The target is the conjugal transfer protein TrbA from Pasteurellaceae, or possibly one domain of it: MPYQELIACNVYAIMQSKNISQNALASKMGVSKSTLSLFMNCKTSPRLEFLSKLAFALDTPLSNLFLPQNLDKQAKYYYINLLANKDTTPETNKTTVIIDLTPEQIRKLQTII

The starting design is a 69-residue minibinder: MSEKKMRELDEEIRRIEEKYMERAAELAREYVSKISNPELARAAADLLVTLVLNMMMAHVEEVRKKAAQ

Predicted complex (target, then binder):
Amino acid sequence: MPYQELIACNVYAIMQSKNISQNALASKMGVSKSTLSLFMNCKTSPRLEFLSKLAFALDTPLSNLFLPQNLDKQAKYYYINLLANKDTTPETNKTTVIIDLTPEQIRKLQTII
Amino acid sequence: MSEKKMRELDEEIRRIEEKYMERAAELAREYVSKISNPELARAAADLLVTLVLNMMMAHVEEVRKKAAQ
């Protein structure tokens, strides 16, 4: 269950950075303390509705629950590595999607290029 | 719809959610680890994870609509 561990670790880090206790978080979410504890200990696979409540209670985008919270370290050009490594493996699992993006999301994409 | 069919539908949706969530976590780890610029890395990872989550929501909605017919 590696994605559950990633999300729980990120949530813990967000709680520490915002100084929110586990009891306060459960109260804001409207869930029992035991329900939140099971998630934090990676005893459950969280459903989308649970994660949505969690993100809302933490005042953070849902996507942020998936992002490592210590991203201010030294880094490499992500965009260059993505383009340079494309087609070096014989994997063909590609999917085309069409979605609506907000103007802010469009600006973020433009800064990557 | 019967109780059995409703439980089977929920289990199908749960499996779909798990697959997309696992993929979102993989993308977040992969792009964060390859990024020399932390701001750019975070923005790119955020957009990619957001896209995957939107795909998950669209897929779940389609499954629910099909089951309601």

The binder lays two helices across a largely hydrophobic site formed by the target's Y3, L48, L51, L62, F66 and L67. Beside this patch, target R47 forms salt bridges with binder D10 and E17, while target S63 and N64 make hydrogen bonds to binder D46 and R42. Nothing here has been assayed; all structures and effects on binding are computed. Mutations always refer to the binder, and each trial is compared with the working design, the best found up to that point.

## Trial 1: M21F

The predicted verdict on M21F is improved binding. In the first helix, methionine already sits against the target's Y3, L48, L51 and F66. Phenylalanine keeps these partners and adds R47, although binder L53 loses touch with target S63. The broad, rigid ring probably fills this hydrophobic surface more fully. F21 enters the working design.

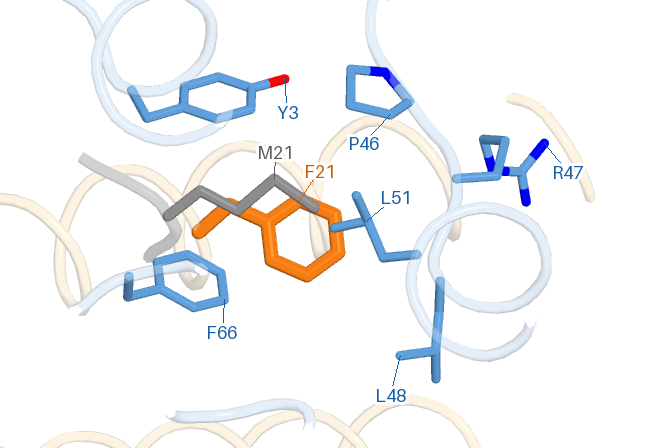
M21F beside target Y3, R47, L48, L51 and F66, with the old side chain gray, the new one orange and target residues blue. Throughout, dashed lines are the polar contacts of just the one model drawn; only those that persist from model to model count as bonds in the text.

## Trial 2: S36V

Introducing S36V brings a large decline in predicted binding. The loop serine only grazes target Y78 and Y79; valine finds no lasting partner, and the binder shifts. So little lost contact hardly explains the result, though a β-branched residue may distort the loop. S36 stays.

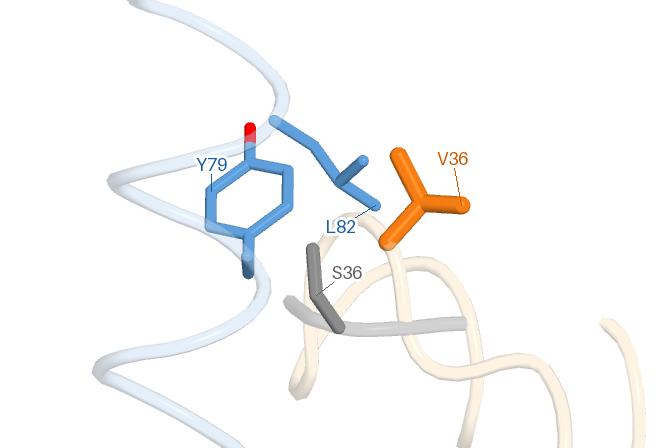
S36V with target Y79 and L82.

## Trial 3: K34R

As a variant of the working design, K34R is predicted to bind about equally well. Neither basic side chain, late in the first helix, engages the target consistently. The pose moves, but the mutation is not kept.

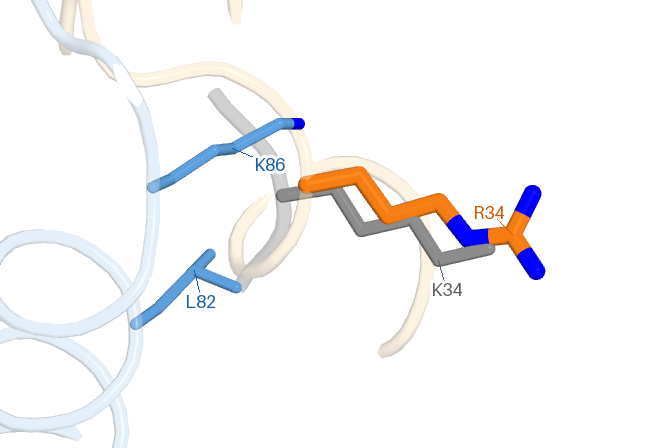
K34R with target L82 and K86.

## Trial 4: R14K

Under R14K, the modelled interface becomes neither stronger nor weaker. Lysine lies against target R47 as arginine does, so the guanidinium group seems dispensable. As the pose shifts, binder L53 regains target S63 and binder E18 leaves target Y3. The working design is unchanged.

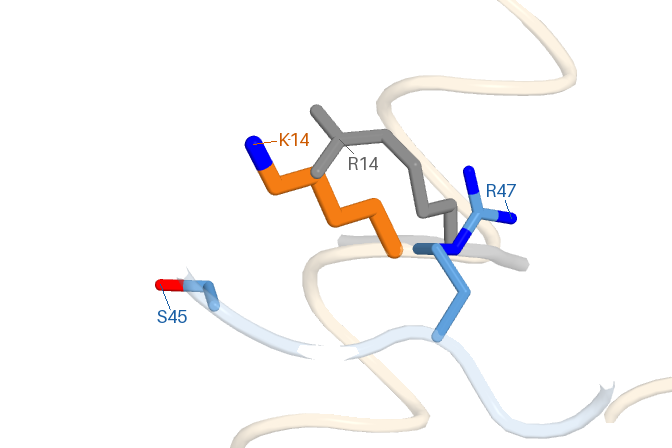
R14K with target S45 and R47.

## Trial 5: I35T+A45H

For I35T+A45H, the computed verdict is much worse binding. Loop position 35 has no stable partner before or after. In the second helix, A45 skims target L67, whereas histidine presses against target F66, L67 and P68, and the pose changes. The ring may crowd the interface, or threonine may unsettle the loop. Both are discarded.

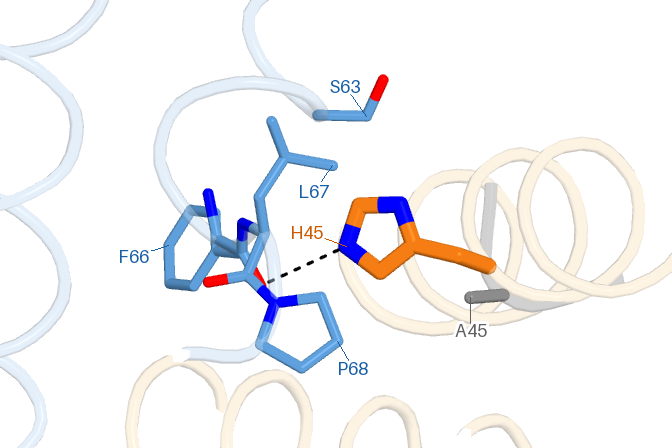
A45H with target S63, F66, L67 and P68.

## Trial 6: D10Y+I13V+M55F+M57L

Introducing D10Y+I13V+M55F+M57L gives a steep fall in predicted binding, and the variant cannot be placed reliably. Tyrosine cannot reproduce the salt bridge from D10 to target R47, which is one plausible cause. I13 and M57 only brush target R47 and L48, respectively, and M55 has no regular partner, but changing them could disturb the binder's own packing. None is retained.

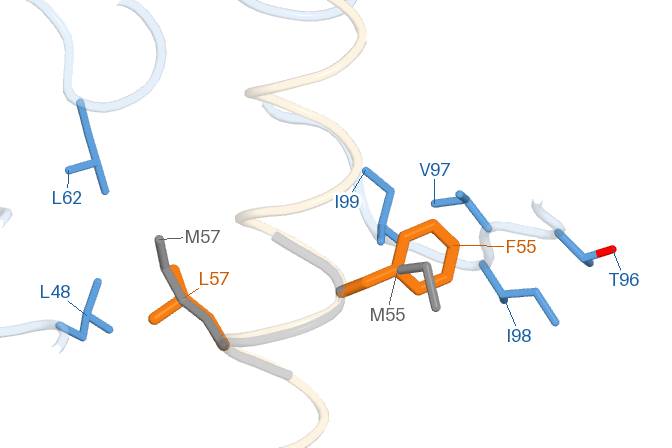
M55F and M57L with target L48, L62 and T96 to I99.

## Trial 7: R14K+I35R+L47E+T50D

The variant R14K+I35R+L47E+T50D is predicted to be a far weaker binder, with no dependable binding geometry. R14K alone is neutral, so suspicion falls on the others. They put charges on a loop isoleucine, on the leucine touching target L109, and on the threonine close to target S63. Partly burying the new acids in the second helix could be costly. The set is dropped.

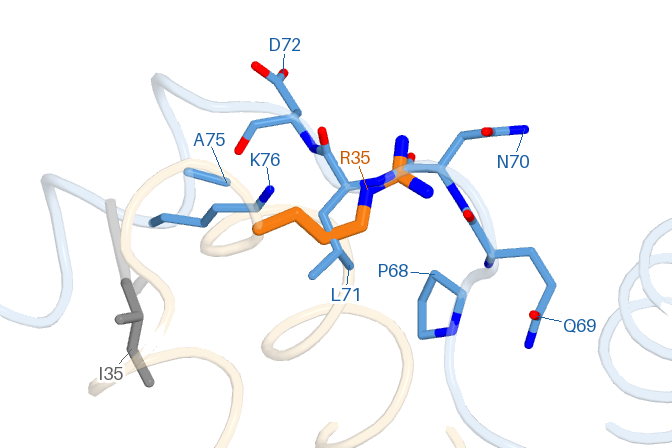
I35R with target P68 to D72, A75 and K76.

## Trial 8: N37D

Under N37D, the interface is expected to keep about the same strength. The pose shifts, but neither amide nor acid holds onto the target from this loop position, so the charge has no evident partner. N37 remains.

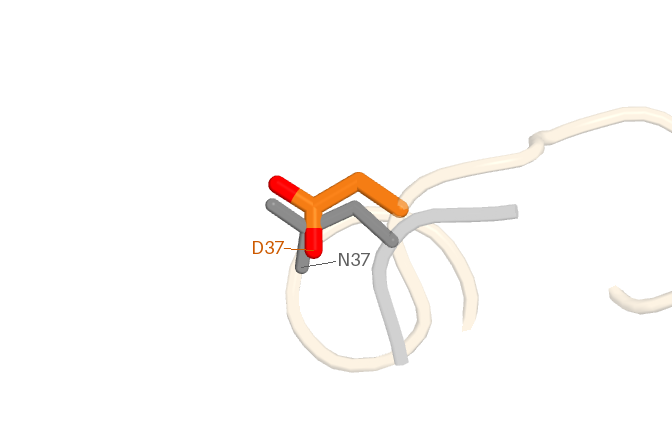
N37D, with no target residue near enough to be drawn.

## Trial 9: A28S+A44V

With A28S+A44V, the predicted verdict is improved binding. A28, in the first helix, lightly touches target F66, L67 and P68; serine adds a hydroxyl that hydrogen-bonds to the backbone of target F66. In the second helix, valine just reaches target L109, which alanine does not. The pose adjusts, restoring the contact between binder L53 and target S63. The hydrogen bond is an attractive explanation, but neither mutation is tested alone. Both are carried forward.

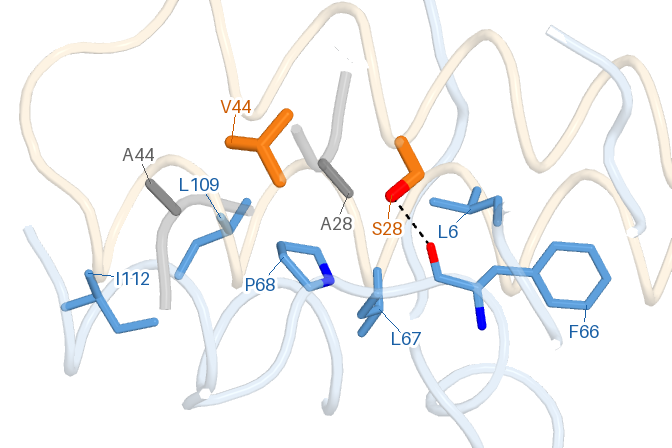
A28S and A44V with target L6, F66, L67, P68, L109 and I112.

## Trial 10: E22G+R29Y+D46S+M57Q

Introducing E22G+R29Y+D46S+M57Q yields no real shift in predicted binding. Where R29 skirts target M1, P2 and L6, tyrosine rests on target L6 and P68 and hydrogen-bonds to target N10. Binder E26 also gains a salt bridge to target K86. However, glycine nearly abandons target Y3, and S46 keeps the bond to target S63 but loses target L67. Q57 still meets target L48. Gains and losses may cancel, and nothing is adopted.

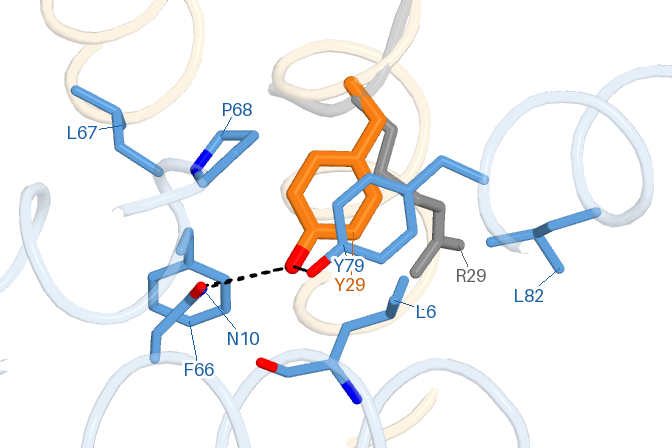
R29Y with target L6, N10, F66, P68 and Y79.

## Trial 11: F21S+T50D

As a variant of the working design, F21S+T50D is modelled as a much weaker binder, and its placement is uncertain. Serine is too small and polar to replace the ring among target Y3, L48, L51 and F66. T50D, near target S63, also appears in trial 7 and may share the blame. Both are rejected.

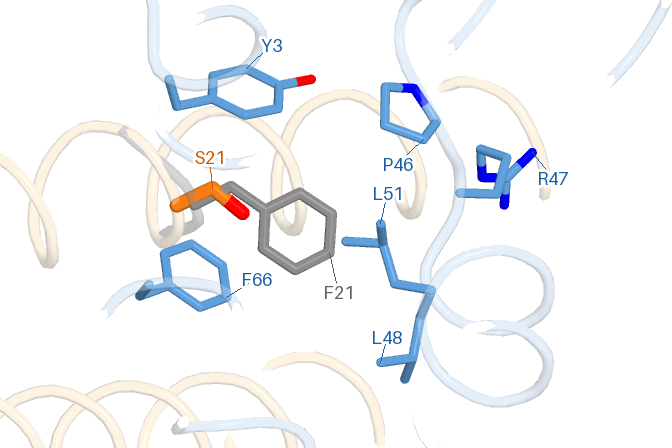
F21S with target Y3, R47, L48, L51 and F66.

## Trial 12: D46S

Under D46S, the computed interface is about as strong as before. Aspartate hydrogen-bonds to target S63 and lies against target L67; serine here only grazes the latter. The bond apparently contributes little, although D46 stays in the working design.

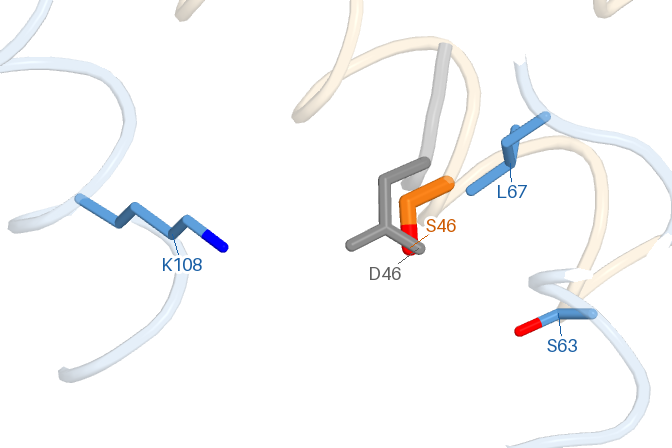
D46S with target S63, L67 and K108.

## Trial 13: R42Y+T50A

The predicted verdict on R42Y+T50A is worsened binding. In a shifted pose, tyrosine preserves arginine's hydrogen bond to target N64 and contact with target L67, and adds target L71, but loses the bond to the backbone of target P68. A50 remains marginal, near target S63 and Q105. The long, flexible arginine may suit this polar edge better, though T50A could also contribute. Neither is kept.

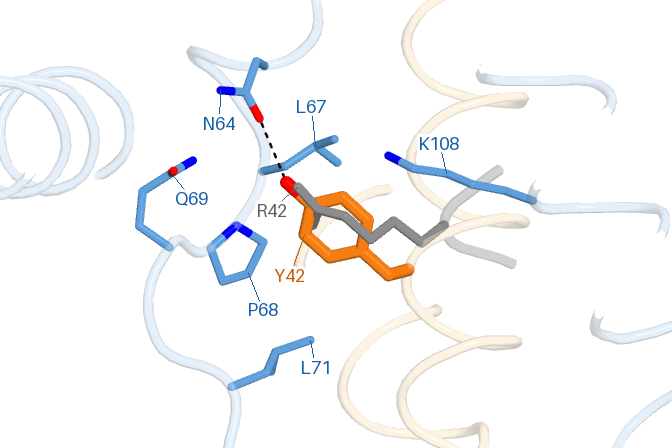
R42Y with target N64, L67, P68 and L71.

## Trial 14: E17Y+Y31R

Introducing E17Y+Y31R causes a large decline in predicted binding and leaves no trustworthy pose. E17 both pairs with target R47 and hydrogen-bonds to the backbone of target L48, a double role that tyrosine is ill suited to fill. Y31 only skims target T95 and V97. The lost carboxylate is the likelier cause, though it is not isolated. Both are discarded.

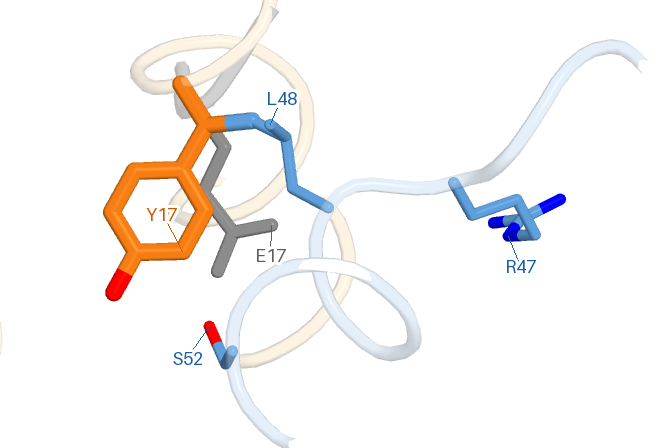
E17Y with target R47, L48 and S52.

## Trial 15: R14Q

The R14Q variant is predicted to be an equally effective binder. Glutamine still lies along target R47, while the pose shifts and binder E18 leaves target Y3. Removing a positive charge beside the target's arginine thus brings no evident benefit, and the working design stands.

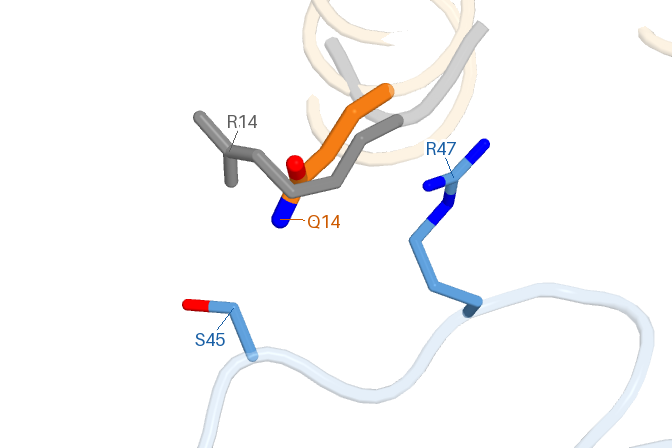
R14Q with target S45 and R47.

## Trial 16: A25I

Under A25I, the modelled interface grows neither stronger nor weaker. Alanine touches target Y3, and isoleucine extends to target L6, I7 and F66 as well. Binder R29 and V49 gain contact with target L6 and L67, respectively, while binder L53 loses target S63. The contacts do not explain why this extra packing goes unrewarded. A25 stays.

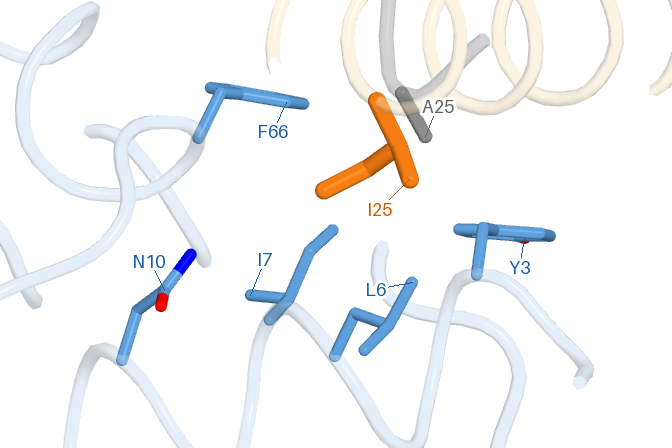
A25I with target Y3, L6, I7 and F66.

## Trial 17: R14Q+E22Q+R29L+L51G

For R14Q+E22Q+R29L+L51G, the computed verdict is improved binding. Q14 stays against target R47. Q22 keeps glutamate's contact with target Y3 and adds hydrogen bonds to the backbone of target M1 and Y3; unlike a carboxylate, its amide can donate as well as accept. L29 replaces a loosely engaged arginine and settles among the hydrophobic target residues M1, L6, Y79 and L83. G51 gives up leucine's contact with target I99. Since R14Q alone is neutral, positions 22 and 29 are the likeliest contributors, but neither is isolated. All four enter the working design.

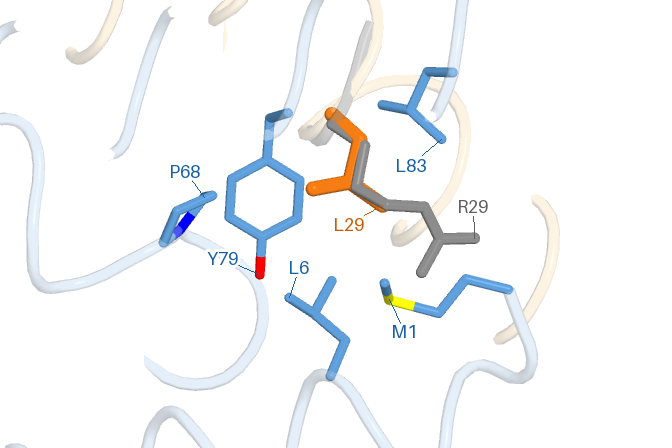
R29L with target M1, L6, P68, Y79 and L83.

## Trial 18: F21M

Introducing F21M produces no appreciable shift in predicted binding. Methionine retains target Y3, L48, L51 and F66 and loses only target R47. The ring's advantage in trial 1 therefore seems to depend on context, perhaps mattering less once neighbouring positions hold the helix in place. F21 is retained.

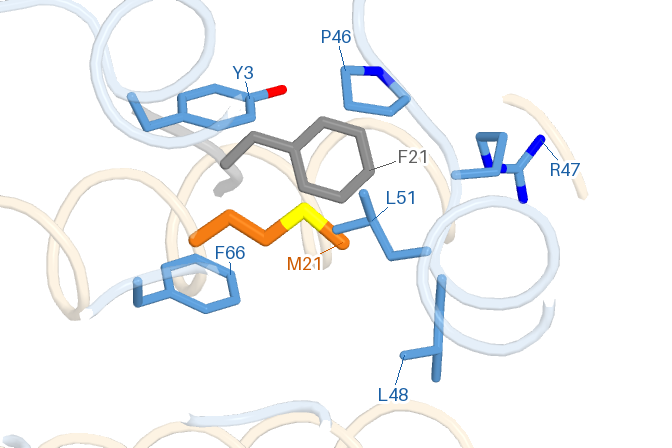
F21M with target Y3, R47, L48, L51 and F66.

## Trial 19: F21I+L29K+Y31F+L40M

The variant F21I+L29K+Y31F+L40M is expected to be a far weaker binder. The shorter, branched I21 loses target R47 and L48. K29 brings a charge to the hydrophobic patch and keeps only target L6, while binder Q22 loses its bonds to the target backbone. F31 gains target I99, binder E18 hydrogen-bonds to target Y3, and position 40 stays off the interface. Losses along the first helix probably outweigh these gains, and the set is rejected.

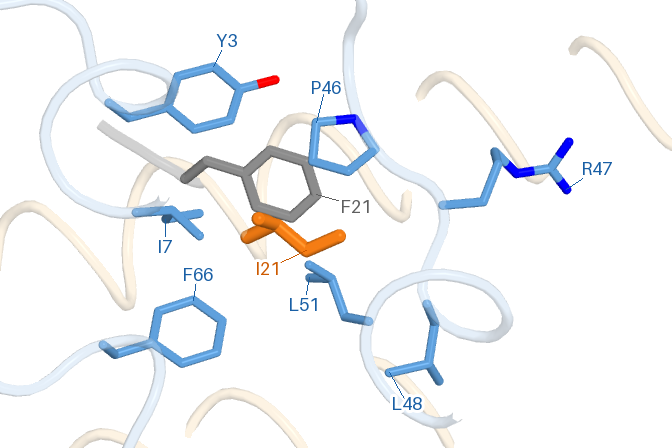
F21I with target Y3, R47, L48, L51 and F66.

## The design and its target

The best design overall comes from trial 17. It carries R14Q+M21F+E22Q+A28S+R29L+A44V+L51G and is predicted to bind far better than the starting design, with a confidently modelled interface.

Its sequence is: MSEKKMRELDEEIQRIEEKYFQRAAELSLEYVSKISNPELARAVADLLVTGVLNMMMAHVEEVRKKAAQ

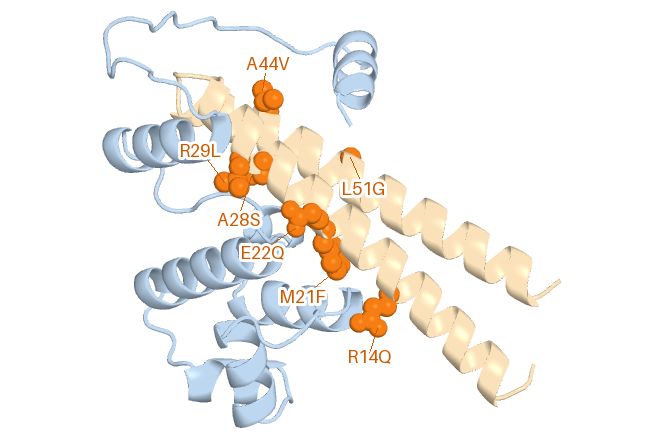
The final complex, with the target pale blue, the binder pale orange and side chains that differ from the start as orange spheres.

The predictions favor a large hydrophobic residue, phenylalanine or methionine, at binder position 21, facing target Y3, L48, L51 and F66. Binder V49, L53, M56 and M57 extend this nonpolar face, and leucine at 29 covers the patch around target L6, Y79 and L83. Around these, the favored design has acids at 10 and 17 for target R47, and glutamine at 22, serine at 28 and arginine at 42 to bond with the target backbone. Most of these preferences are inferred from combined mutations. Binder positions 14, 25, 34, 37 and 46 tolerate the single substitutions tried.

The clearest change to avoid is valine at loop position 36. On less direct evidence, the predictions also disfavor removing either acid near target R47, a small polar or branched residue at 21, lysine at 29, histidine at 45, and acids at 47 and 50.